Side-chain swaps in an antibody Fv against a methyltransferase

The target is an S-adenosyl-L-methionine methyltransferase from Hyphomicrobiales.

Target sequence: MSRLDSFIRRMSAQRDLLDHAAGLVDGVAGPVIELGLGSGRTYDHLKARLPGREVFVFDTLFSTVAIDQLPDREHMVLGDIRDTLPFCLPRIKLPAALLHNDIGAGDDTVNAATEAWLAPIVPGLMAPGGLVVTSFTMDLPGYELLDVPASIPAGRYYLYRAPV

Starting Fv, numbered sequentially along each chain: VH: EVQLVESGGGLVQPGGSLRLSCAASGFTFRISTMNWVRQAPGKGLEWVGQIRSEFSGYTTHYAESVKGRFTISRDDSKNSLYLQMNSLKTEDTAVYYCARLDPLYPGLEYWGQGTTVTVSS VL: DIVMTQTPLSLSVTPGQPASISCKSSQSLLNSYGINLLNWVLQKPGQSPQRLIYEASYRDSGVPDRFSGSGSGTDFTLKISRVEAEDVGVYYCMQVNLPYTFGQGTKLEIK

The two are predicted to dock like this:
Amino acid sequence: MSRLDSFIRRMSAQRDLLDHAAGLVDGVAGPVIELGLGSGRTYDHLKARLPGREVFVFDTLFSTVAIDQLPDREHMVLGDIRDTLPFCLPRIKLPAALLHNDIGAGDDTVNAATEAWLAPIVPGLMAPGGLVVTSFTMDLPGYELLDVPASIPAGRYYLYRAPV
Amino acid sequence: EVQLVESGGGLVQPGGSLRLSCAASGFTFRISTMNWVRQAPGKGLEWVGQIRSEFSGYTTHYAESVKGRFTISRDDSKNSLYLQMNSLKTEDTAVYYCARLDPLYPGLEYWGQGTTVTVSS
Amino acid sequence: DIVMTQTPLSLSVTPGQPASISCKSSQSLLNSYGINLLNWVLQKPGQSPQRLIYEASYRDSGVPDRFSGSGSGTDFTLKISRVEAEDVGVYYCMQVNLPYTFGQGTKLEIK
């Protein structure tokens, strides 16, 4: 498998899961939290699939990649996510209907370290019945692990639903 | 509402040690990044260092002028920030402020009243 | 370390007249999101510092609209449209990339 093939598979799986989550989130009030902007591709997709919802993007103060789709300032929360995310409810105004964790790495040790600080923050941010989409497992007490679309390889992405 | 109250300043001889405290209230201290800033008599402001929250593993950063001599710590159960100052020099004479980093709009949003440290023979 | 240079270092202003303070940084403070990581801080006589402006141009809560910040990249300006007696003090620009650094300060006095 080439690096290009791997990239296409990852992007297709991510799109398919976000499309699935967009369908499941219908009827849950609240904005979308996007952890990690990158070039803005998933931000752009979320806005297209969820056209009535605000999407708030969390990323570091400096990008290392070219940004194709830049949110306006009111929808960018910039700084180390460990510092910004715990304080975000007044900024996003409502508990989130959907949180997309796009800060996963290709290294299980790095992802485990990220999960250790991220998982405790997430439940306080989520609307009842809200969805968490993530590339690595998270210990979310009381959350239900949902099936992902059959097109997504096992162990690639995970979908959790907050209790109601 | 938000209060930051520094204490522990005083007179100390060069080479001595002193520990400053900052008591916080009116905000969630445990999740906040906290800073020390100092101001020598008749001089401008100089950032001393910071300590991040438990989510970063309490990571610290220091200005080069104090690195190796000063240690920032915190006790989240007491809503308290500390500055341990060792090997003090006359140029460490200053008013020391604690300040909270604004987590959403970078900068020092809230400042304490300051505590005075004088290092002289 | 990013060096912050303020001019003038001292300013004496007749009440009701404008004031302008320049701040230059040794490196651009404009990040890849188009945001300038610059603060303005005021220290009134006998008081602790207080933030006035964040992200070069946004007033902090409670700051009068006679204060305005402008500039981008390496060149920044704080303006007071009509100076009042309560505006006396020392004004610092501050950049917020670690390690944080301040300008030398500009002392504003009423004449």

All structures and binding effects here are computed, not measured.

The first variant pairs heavy-chain I31V with light-chain E55Q. The isoleucine rests on target P86 and F87, and the glutamate forms a salt bridge with target R73. With these swaps, the predicted complex weakens sharply, and the starting design remains the incumbent. No reliable pose emerges. A shorter hydrophobe and a lost charge could each hurt, but their effects cannot be separated.

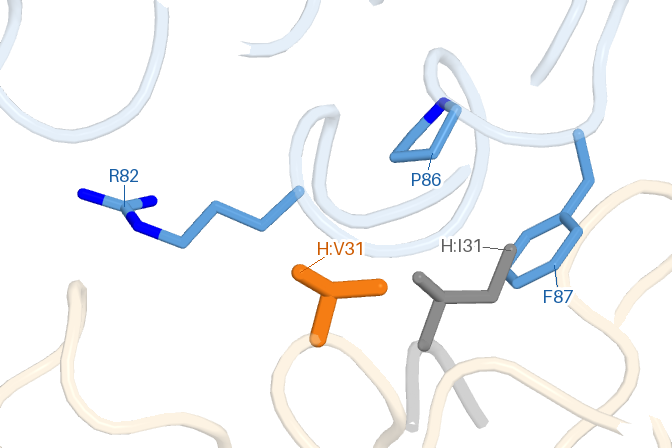
Heavy-chain I31V, with the old side chain gray, the new one orange, and target R82, P86 and F87 blue. Dashes in these pictures mark polar contacts in a single prediction; a bond that most other predictions lack is treated as absent in the text.

Next comes heavy-chain P103R, at a CDR-H3 proline that lies against target F87. This variant is predicted to bind far more loosely, and its placement is uncertain. A long, charged side chain probably suits that aromatic contact poorly, and the loop may also miss proline's rigidity.

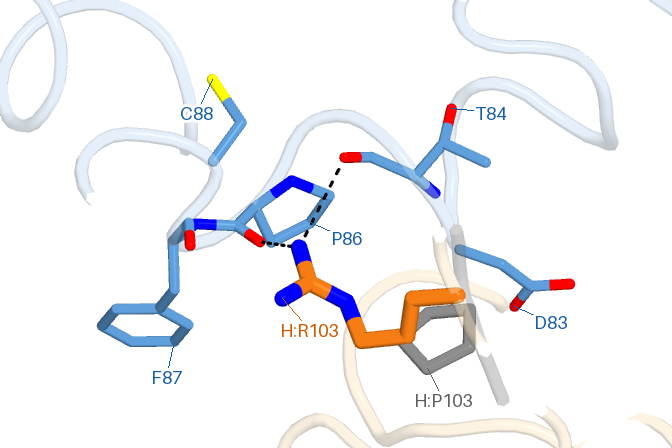
Heavy-chain P103R near target T84, P86 and F87.

Heavy-chain F55L and L101Q come together. F55, in CDR-H2, contacts target R82, P86 and I121, while L101 has no lasting contact with the target. Predicted affinity rises, and both swaps enter the incumbent. The new leucine keeps target R82 and I121 and trades P86 for W117. It may fit this helical patch better than a flat ring, though an indirect contribution from heavy-chain Q101 is also possible.

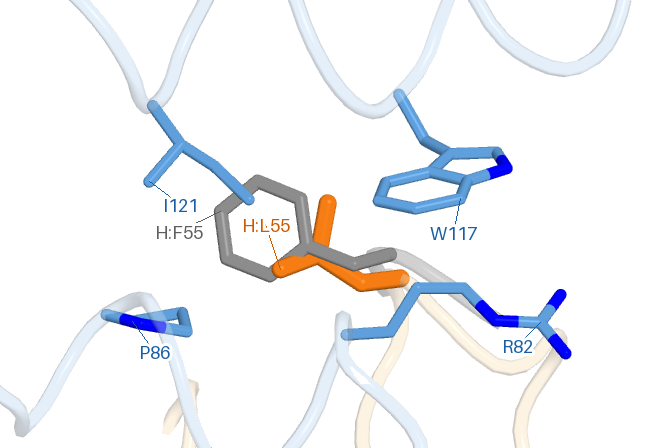
Heavy-chain F55L among target R82, P86, W117 and I121.

Light-chain S32G and Y33T alter neighbours in CDR-L1. The serine touches target S63 and hydrogen-bonds to its backbone. The tyrosine sits among target L37, L61, F62, S63, I67, L70, M76 and L78, and hydrogen-bonds to D59. In silico, the pair looks like a severe downgrade. Both new residues only graze the target, and light-chain L37 loses target F62. Threonine is probably too small for this largely hydrophobic pocket, and glycine may loosen the loop as well.

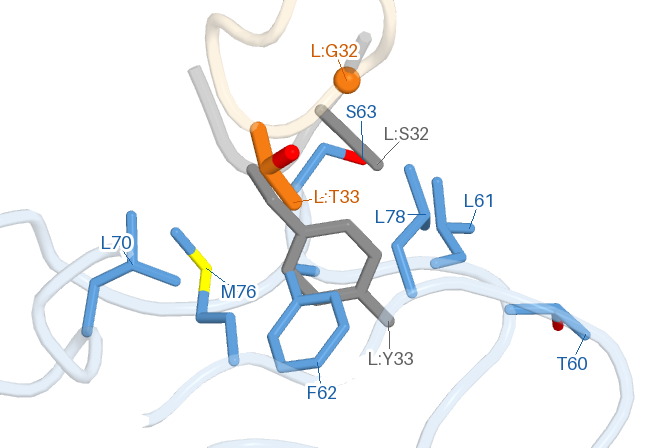
Light-chain S32G and Y33T beside target L61, F62, S63, L70 and M76.

The next variant combines heavy-chain L55Y and Y105F. The leucine touches target R82, W117 and I121, while the tyrosine lies against target R73 and R91 and hydrogen-bonds to the latter. The modelled consequence for binding is a large loss. There is no dependable pose to inspect, so added bulk at one site and a missing hydroxyl at the other both remain candidate causes.

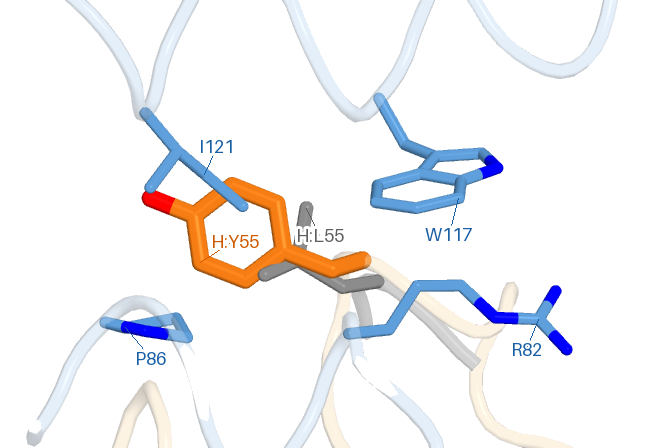
Heavy-chain L55Y with target R82, P86, W117 and I121.

Light-chain Y33A changes only the tyrosine that occupies the pocket and bonds to target D59. Owing to this swap, the predicted complex weakens greatly, with no well-defined binding position. Removing the ring and its hydroxyl is enough to do this, which suggests that the tyrosine anchors the interface.

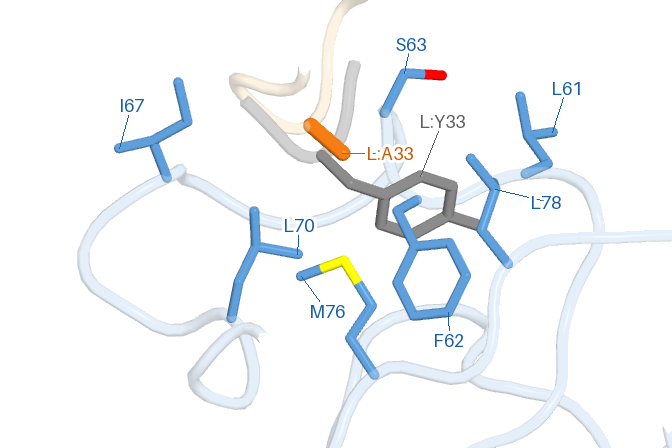
Light-chain Y33A among target L61, F62, I67, L70, M76 and L78.

Heavy-chain T33V replaces a CDR-H1 threonine that only brushes target D83 in the incumbent. The variant is expected to bind more tightly and becomes the incumbent. Valine settles against target D83, although heavy-chain L104 loses its contact with target T84. Exchanging a hydroxyl for a methyl may improve packing while sparing the cost of desolvating an underused polar group.

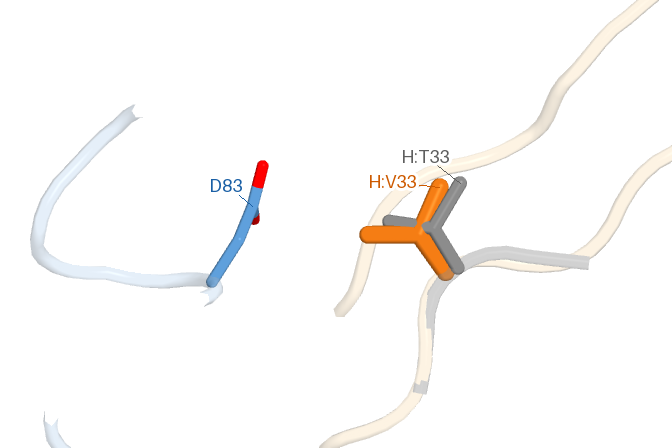
Heavy-chain T33V beside target D83.

Light-chain S32I changes the serine that hydrogen-bonds to the backbone of target S63. Computed affinity goes down, so serine stays. Isoleucine touches target S63 and I67, and light-chain Y33 gains a bond to the backbone of target T60. However, the serine's bond is gone, and light-chain N31 and L37 both lose target F62. A small polar residue seems to seat this loop better.

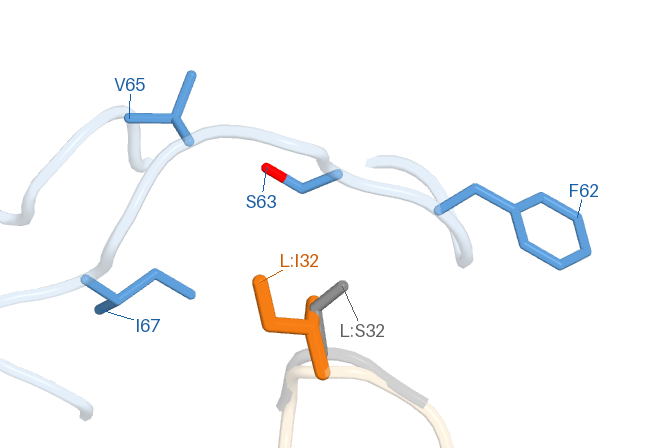
Light-chain S32I near target F62, S63, V65 and I67.

Light-chain Y33W puts a larger aromatic in place of the pocket tyrosine, the partner of target D59. Checked computationally, it looks like a downgrade. Tryptophan reaches the same pocket residues and bonds to the backbone of target T60 and L61, but the hydrogen bond to D59 disappears and light-chain N97 loses target F62. Filling the pocket is apparently only part of the job, with tyrosine's shape and hydroxyl likely mattering too.

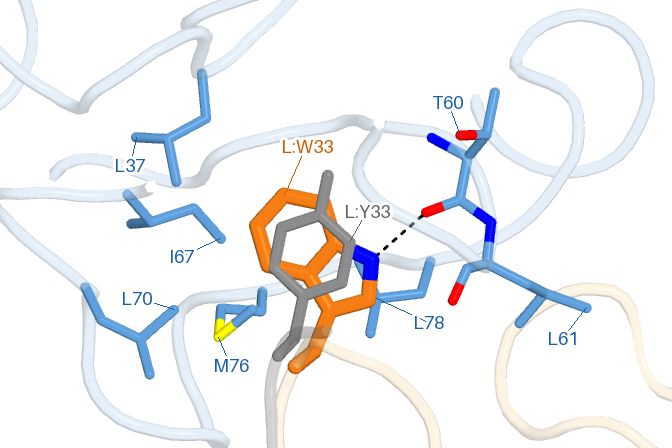
Light-chain Y33W among target L37, T60, L61, I67, L70, M76 and L78.

Light-chain L37A shortens a leucine that leans on target L61 and F62. The predicted effect on complex formation is a loss. Alanine makes no persistent contact, and packing also lapses between light-chain S32 and target S63, and between light-chain N97 and target F62. The leucine probably both covers this hydrophobic surface and helps position nearby residues.

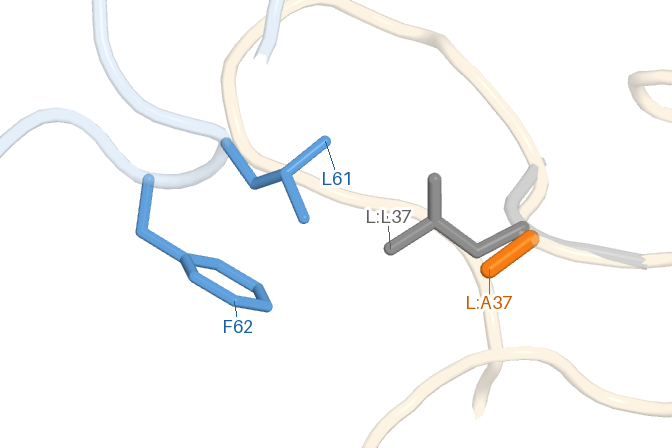
Light-chain L37A beside target L61 and F62.

Heavy-chain T28A comes with light-chain Y33I. The threonine only skims target F87, whereas the tyrosine fills the pocket by target D59. With both swaps, the modelled complex is much weaker and has no trustworthy pose. The earlier pocket variants make loss of the tyrosine the likelier cause, though neither swap is tested alone.

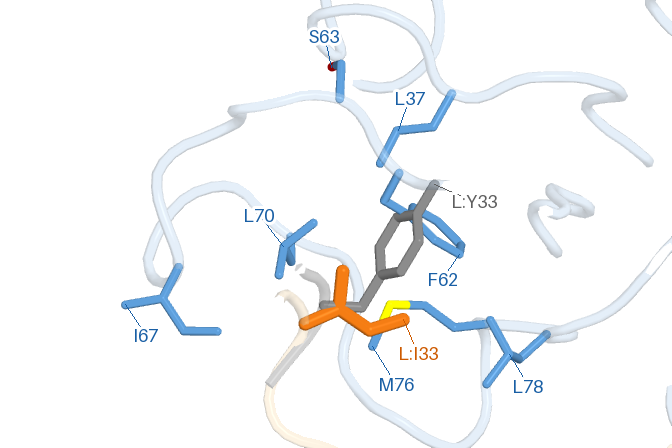
Light-chain Y33I among target L37, F62, I67, L70, M76 and L78.

Heavy-chain Y105F now appears alone, at the tyrosine that contacts target R73 and hydrogen-bonds to target R91. The variant is predicted to bind more loosely. Phenylalanine still lies against both arginines, so the missing hydrogen bond is the likely cost. The drop is smaller than when heavy-chain L55Y accompanied it, albeit on an earlier incumbent.

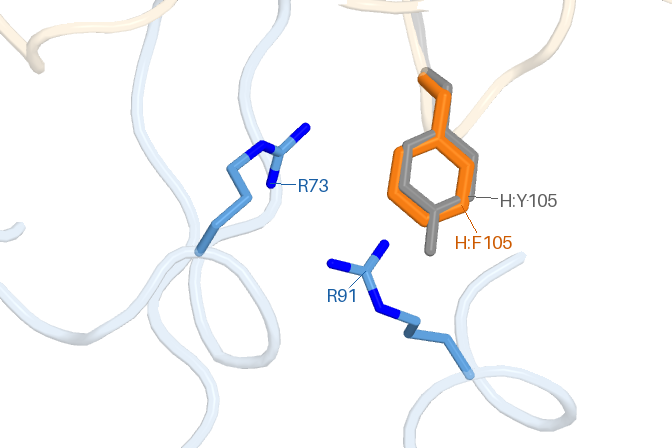
Heavy-chain Y105F with target R73 and R91.

Heavy-chain V33N puts an amide where valine rests against target D83. Predicted affinity is about level, and the incumbent keeps valine. Asparagine hydrogen-bonds to target D83, while heavy-chain L104 and P106 pick up target T84 and L61, respectively. Heavy-chain R52 no longer sits near the like charge of target R82 but loses its packing against target D80, and heavy-chain L55 loses target W117. These gains and losses seem to cancel.

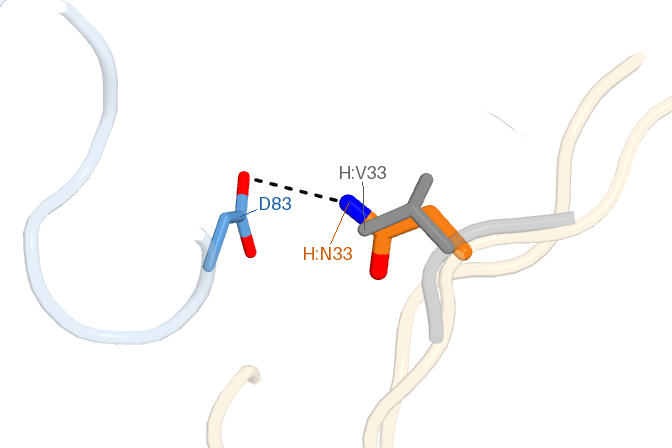
Heavy-chain V33N beside target D83.

Heavy-chain L55Y returns, this time with light-chain S32Y. The leucine contacts target R82, W117 and I121, and the serine bonds to the backbone of target S63. In silico, this looks like a major downgrade. Heavy-chain Y55 keeps the leucine's partners and adds target P86. Light-chain Y32 touches target S63 without the hydrogen bond, and light-chain Y33 gains one to the backbone of target T60. The lost bond may contribute, but the contacts do not explain so large a fall.

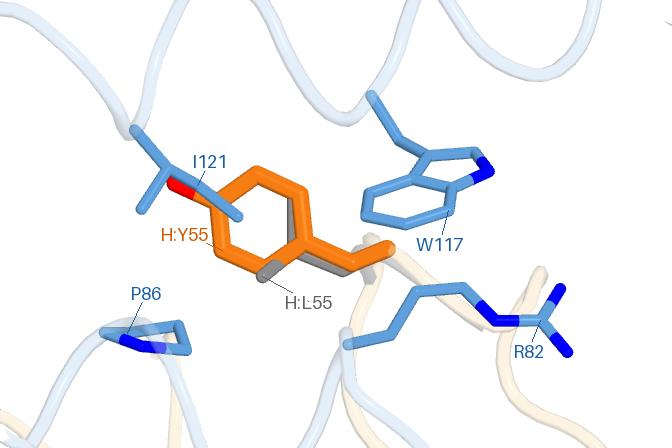
Heavy-chain L55Y amid target R82, P86, W117 and I121.

Heavy-chain I31L moves the branch point of a side chain that touches target P86 and F87. The computed consequence for binding is a large gain, and this variant becomes the incumbent. Leucine keeps only target F87, but heavy-chain T28 now also packs against that ring, and heavy-chain L104 meets target R91. Since size and hydrophobicity hardly change, leucine's shape probably lets CDR-H1 and CDR-H3 settle more closely on the target.

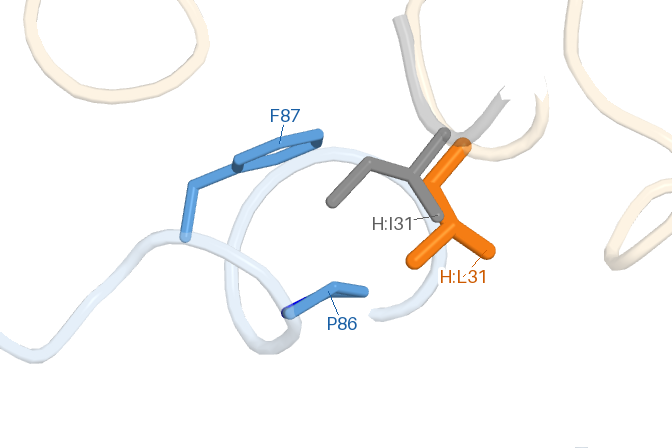
Heavy-chain I31L beside target P86 and F87.

The best design overall carries heavy-chain I31L, T33V, F55L and L101Q, with the light chain unchanged. It is predicted to bind far better than the starting Fv, and its interface is modelled with confidence.

Final design: VH: EVQLVESGGGLVQPGGSLRLSCAASGFTFRLSVMNWVRQAPGKGLEWVGQIRSELSGYTTHYAESVKGRFTISRDDSKNSLYLQMNSLKTEDTAVYYCARQDPLYPGLEYWGQGTTVTVSS VL: DIVMTQTPLSLSVTPGQPASISCKSSQSLLNSYGINLLNWVLQKPGQSPQRLIYEASYRDSGVPDRFSGSGSGTDFTLKISRVEAEDVGVYYCMQVNLPYTFGQGTKLEIK

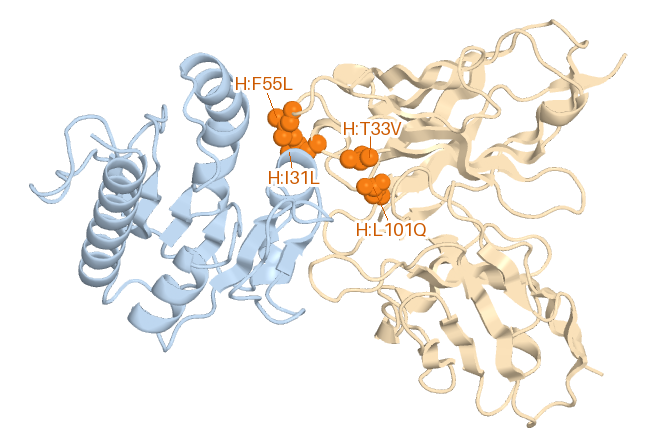
The final complex, with the target pale blue, the binder pale orange, and side chains that differ from the start as orange spheres.

Against this target, the predictions favor a tyrosine at light-chain 33, filling the hydrophobic pocket and bonding to target D59. Around it, they favor a small hydrogen-bonding serine at light-chain 32 and a leucine at light-chain 37 over target L61 and F62. Light-chain E55 retains its salt bridge to target R73, though its value is never tested alone.

On the heavy chain, they favor L31 and P103 against target F87, and Y105 with its hydroxyl on target R91. Heavy-chain 33 takes valine or asparagine about equally well beside target D83, while heavy-chain R52, never varied, pairs with target D80 and D83. Heavy-chain L55 appears to suit target R82, W117 and I121, with the caveat that it arrives together with heavy-chain Q101.

The predictions argue against shrinking or enlarging the pocket tyrosine, adding bulk at light-chain 32, trimming light-chain L37, placing arginine at heavy-chain 103, or removing the hydroxyl of heavy-chain Y105. Tyrosine at heavy-chain 55 is also suspect, although it is seen only in paired swaps. What they reward most is modest reshaping of hydrophobic heavy-chain contacts while the light-chain anchor stays intact.